# Mutating a nanobody against thymidylate kinase

The target is thymidylate kinase from Actinomycetes: MITGRRYAALDGHDGCGKSTLAQAVAERVGAQVLKPYPDSLGDHIAWLWGGERFAEADALARSSIERVLEKSDPARPVLFDRCWSTMFTVLPESYWQAWYPLCPTVLCHADTKVVMDRLAERGEDPGDFEEHEYYQRLYRSHAALSPDTLLLDTSERPFEACVTDIVEFLSW

The starting nanobody, numbered sequentially along its chain: QLQLVESGGGLVQAGGSLRLSCTASGSGYSMGWFRQGPGKEREFVAVILEDDGSTYYVDSVKGRFTISRDNAKNTLYLQMNSLKSEDTAVYYCAARNPSRLFRFYWGKGTRVTVSS

Folding the sequences together gives this model.
Amino acid sequence: MITGRRYAALDGHDGCGKSTLAQAVAERVGAQVLKPYPDSLGDHIAWLWGGERFAEADALARSSIERVLEKSDPARPVLFDRCWSTMFTVLPESYWQAWYPLCPTVLCHADTKVVMDRLAERGEDPGDFEEHEYYQRLYRSHAALSPDTLLLDTSERPFEACVTDIVEFLSW
Amino acid sequence: QLQLVESGGGLVQAGGSLRLSCTASGSGYSMGWFRQGPGKEREFVAVILEDDGSTYYVDSVKGRFTISRDNAKNTLYLQMNSLKSEDTAVYYCAARNPSRLFRFYWGKGTRVTVSS
């Protein structure tokens, strides 16, 4: 647990607008955005998950969170771009206890068609509709794990309204 | 759409060697091998990470199997030496885009049979 620092997370499935929202919110409230699972480490975690090496995936993720915090400015609040909810999509429930207490979290979601359109606009493979539906539902189910969770639909809500919702939720 | 085409499987005697290949239709993917033995679930075999080329292997194949990649050809290799009957499986090439968490692309597989 981070002693004496305000911290929260934006989490959710690919294509929901998390990273852009995190930056805008952080500018508004004077926070710093930390990414515990950058591409190379997220890739490593995914391969460990694919090999059912869950203990190693858990340790790697938790170690990275500690590392990004150590390198951060201790005087500023922290907004994680992905945190516990991402890892709960890959870790069996027997590993979840060690992640408690869960930080305040905004779970971003969007209509699957919107997600696929956003990925295509970036020149990425839009992927499989059923896979997106699965992960969108999985992330949203994590809201039941903590009362300090805001479900945020980014499909058609104006960007600035989403930023305002998050800022109000944080109460920083 | 990424396509993965495996080749190199076949029948080999215990103690023998085989080299599997997998050609990807695009670049920028991390790539690895899984296998599924008779009556078993699919299991991880080896990976070579996209960013720094680090490799790691399931313990049962360490020292016998070597994963490598030719980036110019978008081709992944698995050199399998000192083969044992327990290595009999369908071997699947797998790939993922490091920017997309947890999404794997799979080949159709190539069969390896190790006879006594």
């Amino acid at each position: 647990m981070i002693t004496g620092r305000r911290y929260a997370a934006l989490d959710g499935h690919d294509g929901c607008g998390k990273s852009t929202l995190a930056q805008a919110v952080a500018e508004r409230v004077g926070a710093q955005v930390l990414k515990p699972y950058p591409d190379s480490l997220g890739d490593h975690i995914a391969w460990l998950w694919g090999g059912e090496r869950f203990a190693e995936a858990d340790a790697l993720a938790r170690s990275s969170i500690e590392r990004v915090l150590e390198k951060s400015d201790p005087a500023r609040p922290v907004l994680f771009d992905r945190c516990w909810s991402t890892m709960f999509t890959v870790l069996p429930e027997s590993y979840w206890q060690a992640w408690y207490p869960l930080c305040p979290t905004v779970l971003c979601h969007a209509d699957t068609k919107v997600v696929m359109d956003r990925l295509a606009e970036r020149g990425e493979d839009p992927g499989d509709f059923e896979e997106h539906e699965y992960y969108q539902r999985l992330y949203r189910s994590h809201a039941a794990l903590s009362p300090d969770t805001l479900l945020l639909d980014t499909s058609e809500r104006p960007f600035e309204a989403c930023v305002t919702d998050i800022v109000e939720f944080l109460s920083w | 759409q990424l396509q993965l085409v495996e080749s190199g499987g076949g029948l080999v005697q215990a103690g023998g060697s085989l080299r599997l290949s997998c050609t990807a239709s695009g670049s920028g993917y991390s790539m690895g091998w899984f296998r599924q033995g008779p009556g078993k679930e699919r299991e991880f075999v080896a990976v070579i990470l996209e960013d720094d080329g680090s490799t790691y292997y399931v313990d049962s194949v360490k020292g016998r199997f070597t994963i490598s990649r030719d980036n110019a050809k978008n081709t992944l290799y698995l050199q399998m030496n000192s083969l044992k009957s327990e290595d009999t499986a369908v071997y699947y090439c797998a790939a993922r885009n490091p920017s997309r968490l947890f999404r794997f692309y799979w080949g159709k597989g190539t069969r390896v049979t190790v006879s006594s």

The structures and binding effects described here may be plausible, but all are computed rather than measured.

## Around target W47 and along the binder's CDR3 loop

Round 1 combines L49Y and L101M. Binder L49 rests against target H44 and W47, and L101 against target G42 and R82. The predicted consequence for complex formation is a gain, so this becomes the working design. Y49 additionally reaches target D43, while M101 keeps target R82 and makes a backbone hydrogen bond to D14. Broader coverage of the helix may help, though neither mutation is isolated.

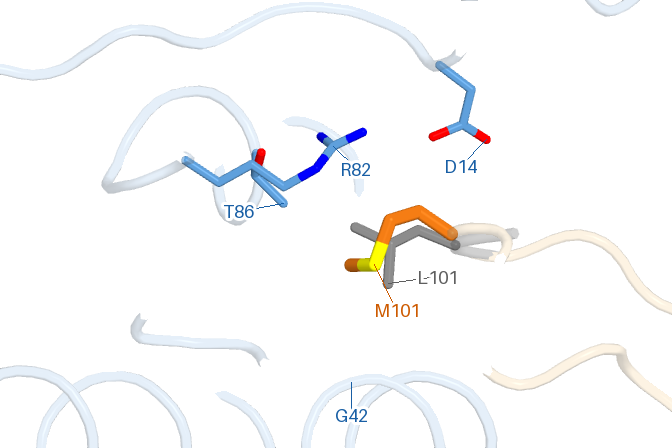
L101M near target D14, G42, R82 and T86, with the old side chain gray, the new one orange and target residues blue. These views use one predicted model apiece and draw its polar contacts as dashes; the description keeps to bonds found in a majority of the models.

Round 2 tries D51T, F102Y and R103H. Binder D51 touches target S40, F102 sits among target I45, A46, W49, T86 and V90, and R103 pairs with target E131. Here's the deal: predicted binding is about the same, and the working design stays. T51 keeps its contact, H103 hydrogen-bonds to target E131, and Y102 shifts to bond with target T89 and Y139. New polar contacts may offset lost hydrophobic ones.

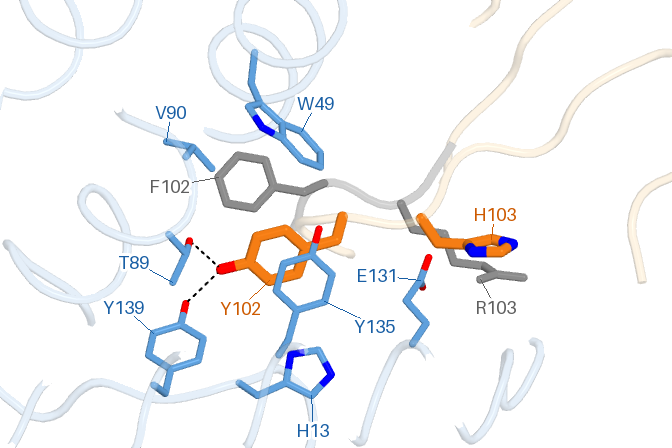
F102Y and R103H with target W49, T89, E131 and Y139.

Round 3 makes Y49N, removing the ring that lies across target D43, H44 and W47. Computed binding is weaker, so tyrosine stays. Asparagine only grazes target H44, and is probably too short and polar to cover this helix face.

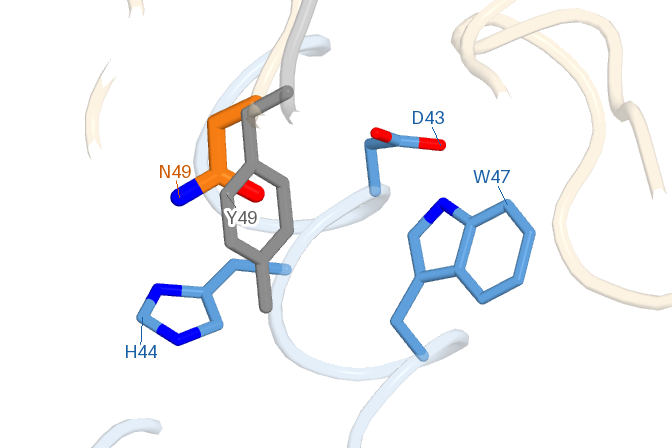
Y49N beside target D43, H44 and W47.

Round 4 makes R103T, where the arginine touches target G127 and forms a salt bridge with E131. The predicted effect on association is a gain, and T103 is carried forward. Threonine hydrogen-bonds to target E131, and new bonds link binder S99 to target E124 and the binder's F102 backbone to target Y135. A compact residue may let the whole loop settle better.

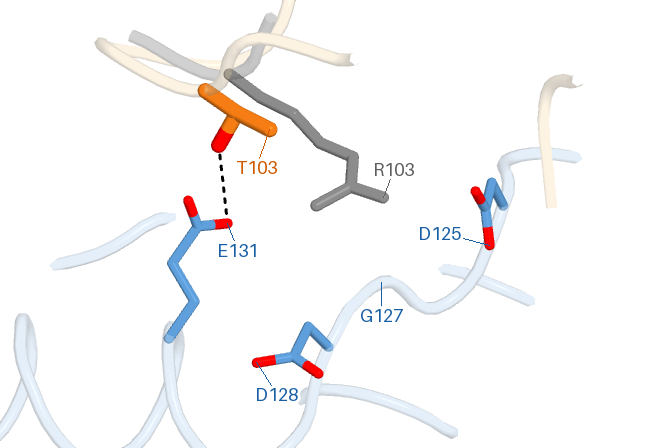
R103T near target G127 and E131.

Round 5 combines Y49L, S99D and R100L. Binder Y49 covers the target helix, S99 bonds to target E124, and R100 forms salt bridges with target D14 and E124. This variant is expected to bind far worse and is dropped. L49 misses target W47, L100 loses both bridges, and D99 puts negative charge beside target E124. The charge changes look ill-suited to this acidic patch, but the blame cannot be divided.

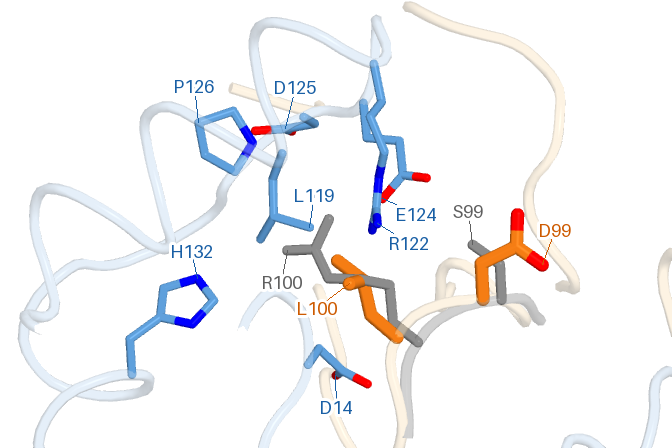
R100L and S99D among target D14, L119, E124 and D125.

## The CDR2 edge and the face of the target helix

Round 6 makes D52S, at a binder position with no lasting target contact. Computed binding is essentially unaltered, and the mutation is not kept. Serine finds no partner either, which probably explains the indifference.

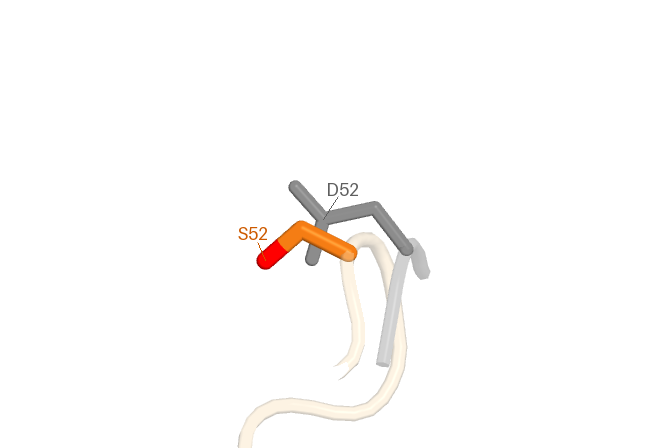
D52S, with no target residue close enough to draw.

Round 7 pairs S30K with Y56D. Binder S30 hydrogen-bonds to target D43 and W47, and Y56 to target R53. The modelled consequence for binding is a large loss, and the pair is set aside. K30 forms a salt bridge with target D43, as D56 does with target R53, but position 30 loses target W47. Charge pairing may not compensate for losing serine's close fit.

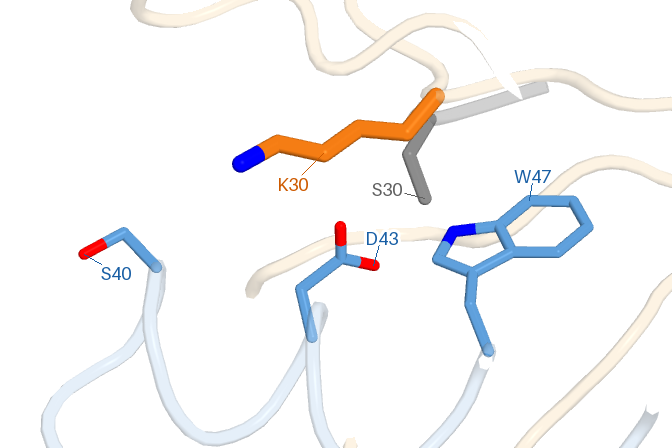
S30K beside target S40, D43 and W47.

Round 8 tries P98H, replacing a proline that leans on target D43. Here the prediction is much worse binding, so proline stays. Histidine touches target D39 instead, while binder R100 loses its bridge to target E124 and F102 its bond to target Y135. Proline's rigidity probably holds the loop in register.

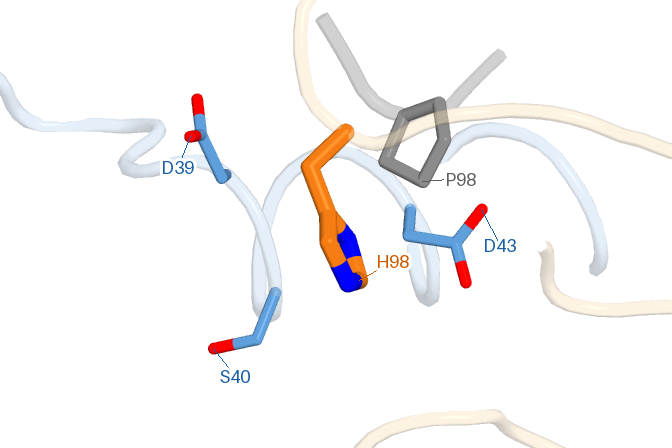
P98H near target D39, S40 and D43.

Round 9 makes F104M, where the ring nestles against target W47, W49 and G50. Computed for this mutation: far weaker binding, so F104 remains. Methionine retains only target W47, and neighbouring binder residues lose hydrogen bonds. A flexible chain seems a poor substitute for the broad, flat ring.

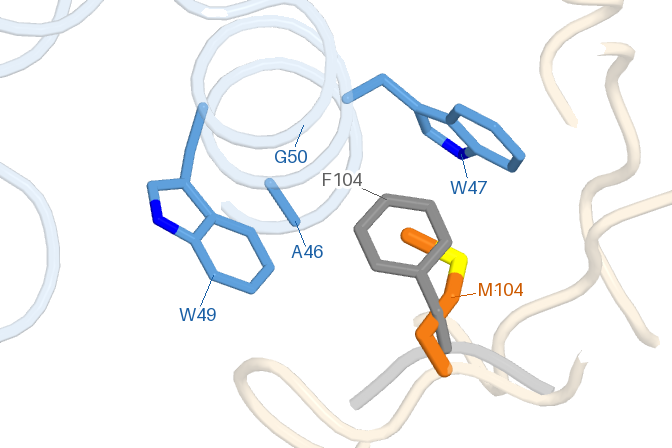
F104M against target A46, W47, W49 and G50.

## The pocket by target W49 and its surroundings

Round 10 combines D52S, Y56D and F102W. Binder D52 has no steady partner, Y56 bonds to target R53, and F102 occupies the largely hydrophobic pocket around target W49 and V90. For complex formation, the prediction is a gain, and all three enter the working design. W102 adds target M87 and a hydrogen bond to T89, giving up the backbone bond to Y135. D56 pairs with target R53, and S52 remains free. Fuller pocket filling is plausible, though not isolated. Y56D is tolerated here, which casts suspicion on S30K in round 7.

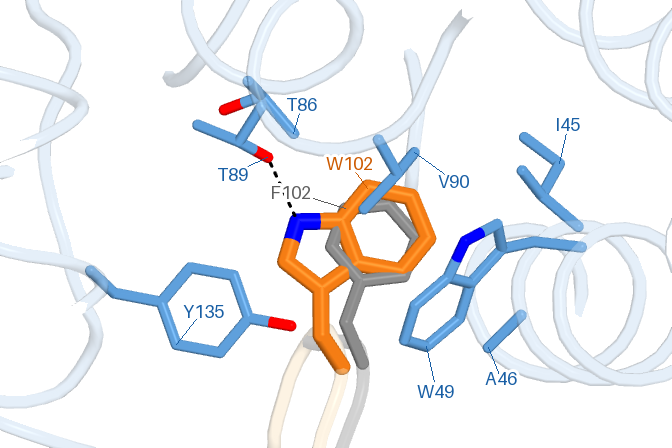
F102W among target I45, W49, T89, V90 and Y135.

Round 11 makes Y49H, with the tyrosine now touching target H44 and W47. This variant is expected to bind about equally well, and Y49 stays. Histidine keeps both contacts. Taken with the asparagine result, this suggests that a ring matters more than the hydroxyl.

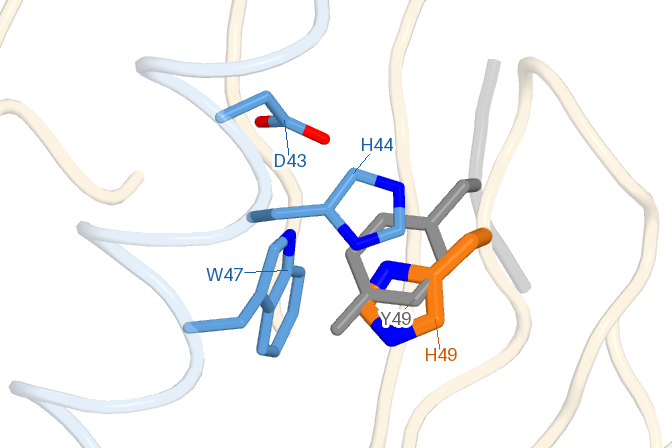
Y49H beside target D43, H44 and W47.

Round 12 tries A94V, N97G and T103I. Binder A94 touches target W47, N97 brushes target E124, and T103 bonds to target E131. Computed binding is far weaker, and none is kept. V94 retains its contact, G97 has no steady one, and I103 lies against target E131, H132 and Y135 without the hydrogen bond. Binder P98 also loses target D39 and D43. A looser loop or the missing bond could be responsible.

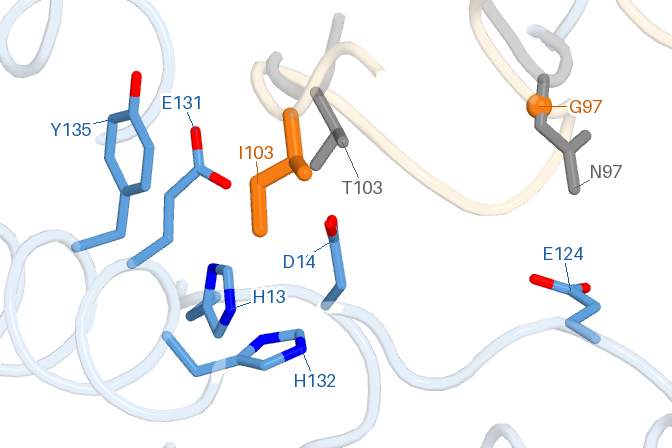
T103I and N97G with target E124, E131, H132 and Y135.

## The acidic patches and the rim

Round 13 makes S99T, where serine now only skims target D14, D39 and E124. The predicted consequence for binding is no real difference, so S99 stays. Threonine gains a hydrogen bond to target E124, perhaps worth little where water can compete.

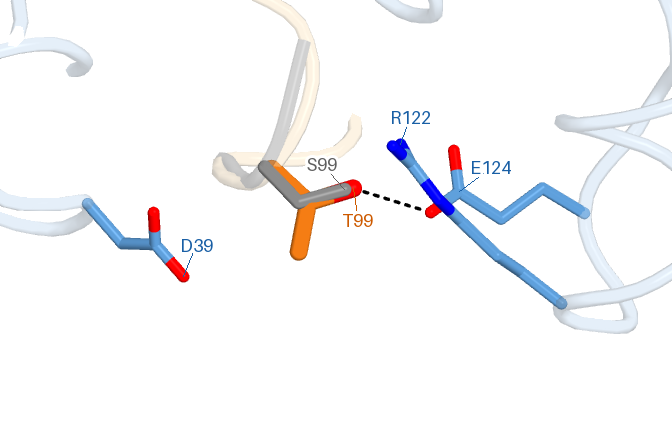
S99T near target D39, R122 and E124.

Round 14 pairs S30Y with R100Y. Binder S30 bonds to target D43 and W47, while R100 bridges target D14 and E124. The upshot is far worse predicted binding, and both are discarded. Y30 touches only target D43. Y100 keeps target L119 and the D125 backbone but cannot form salt bridges. Either loss of polar contacts could account for the result.

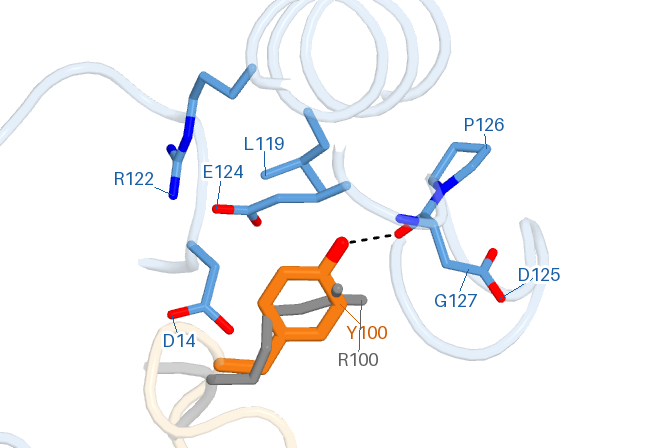
R100Y among target D14, L119, E124 and D125.

Round 15 tries S30R alone, replacing the same serine beside target D43 and W47. Computed binding is much weaker, and S30 is retained. Like lysine, arginine pairs with target D43 but loses W47, and binder P98 comes away from the helix. Lysine, tyrosine and arginine all seem too bulky here.

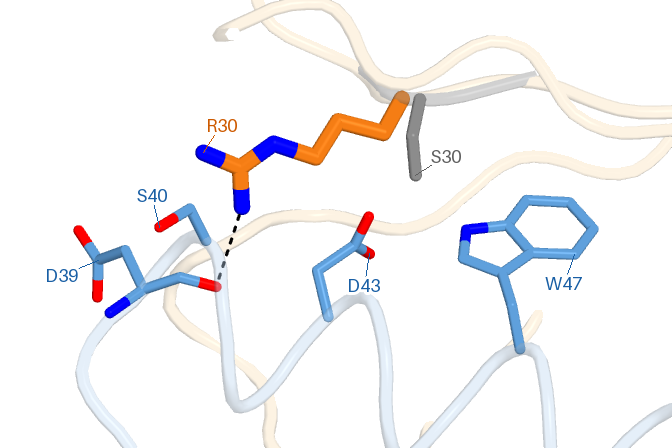
S30R beside target D39, D43 and W47.

Round 16 makes D56E, lengthening the side chain paired with target R53. The modelled effect on association is negligible, so D56 stays. The salt bridge survives, suggesting that this site accepts either reach.

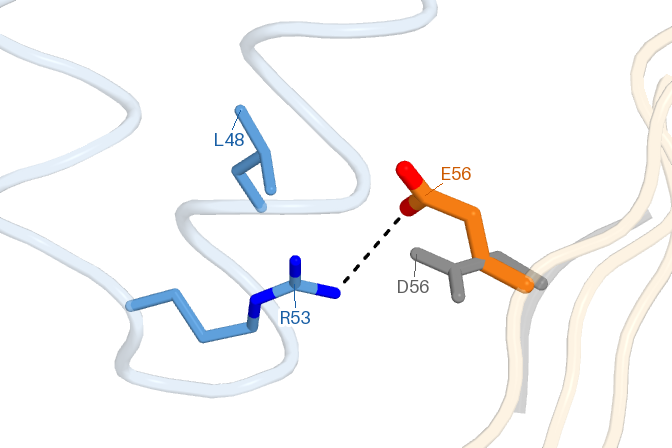
D56E near target L48 and R53.

Round 17 combines W102F and T103N. Binder W102 fills the pocket and bonds to target T89, while T103 bonds to target E131. The deal here is worse predicted binding, and neither is adopted. F102 regains the backbone bond to target Y135 but loses M87 and T89, and N103 scarcely reaches target E131. This fits a preference for tryptophan, although asparagine may share the cost.

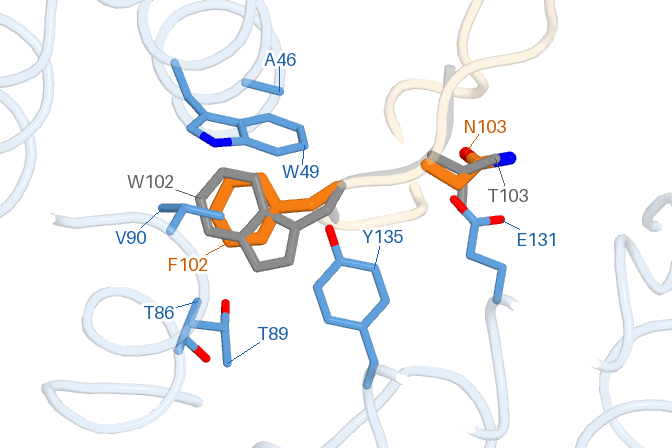
W102F and T103N with target W49, T89, E131 and Y135.

Round 18 makes R100N. The arginine bridges target D14 and E124, rests on L119 and bonds to the D125 backbone. Computed for this mutation: weaker binding, so R100 stays. Asparagine manages only a glancing contact with target D14, suggesting that both length and positive charge matter.

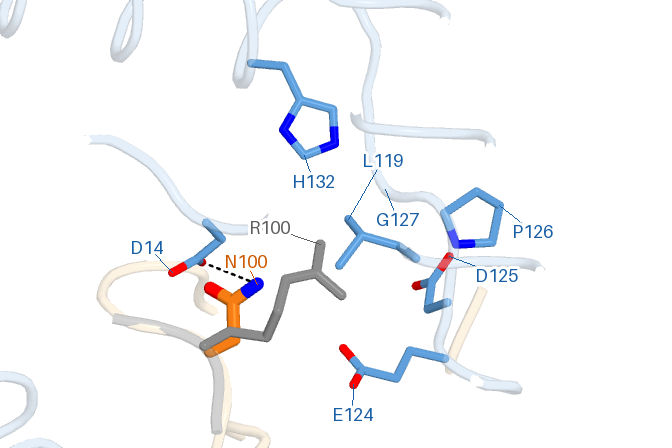
R100N among target D14, L119, E124 and D125.

## The interface as a whole

The best design is the one from round 10, carrying L49Y, D52S, Y56D, L101M, F102W and R103T. It is predicted to bind far better than the start, with a confidently modelled interface.

Its sequence: QLQLVESGGGLVQAGGSLRLSCTASGSGYSMGWFRQGPGKEREFVAVIYEDSGSTDYVDSVKGRFTISRDNAKNTLYLQMNSLKSEDTAVYYCAARNPSRMWTFYWGKGTRVTVSS

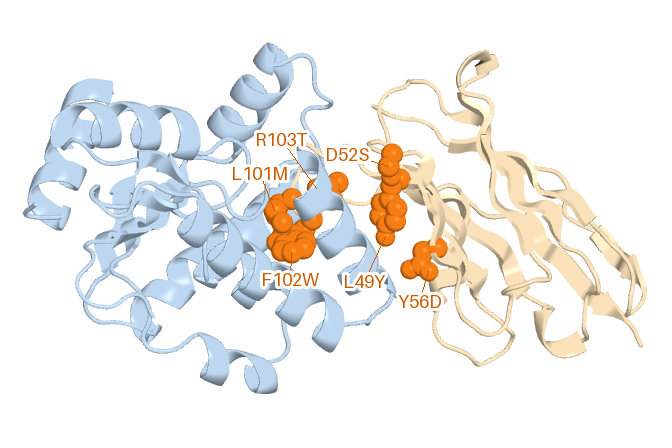
The final complex, with the target pale blue, the binder pale orange and side chains that differ from the start as orange spheres.

The predictions favor a binder that surrounds target W47, with a small hydrogen-bonding serine at binder position 30, a ring such as tyrosine or histidine at 49, and phenylalanine at 104. The neighbouring pocket appears to suit a large aromatic at 102, probably tryptophan, though that position only ever changes alongside others.

Facing the target's acidic residues, they favor arginine at binder position 100 and a compact, polar threonine at 103, with proline at 98 likely shaping the loop. Binder positions 52, 56 and 99 are more forgiving of modest changes, and either acid at 56 can pair with target R53.

On the binder, the predictions argue against bulk at 30 even when it brings a salt bridge, against giving up the rings at 49, 98 or 104, and against removing the positive charge that faces target D14 and E124.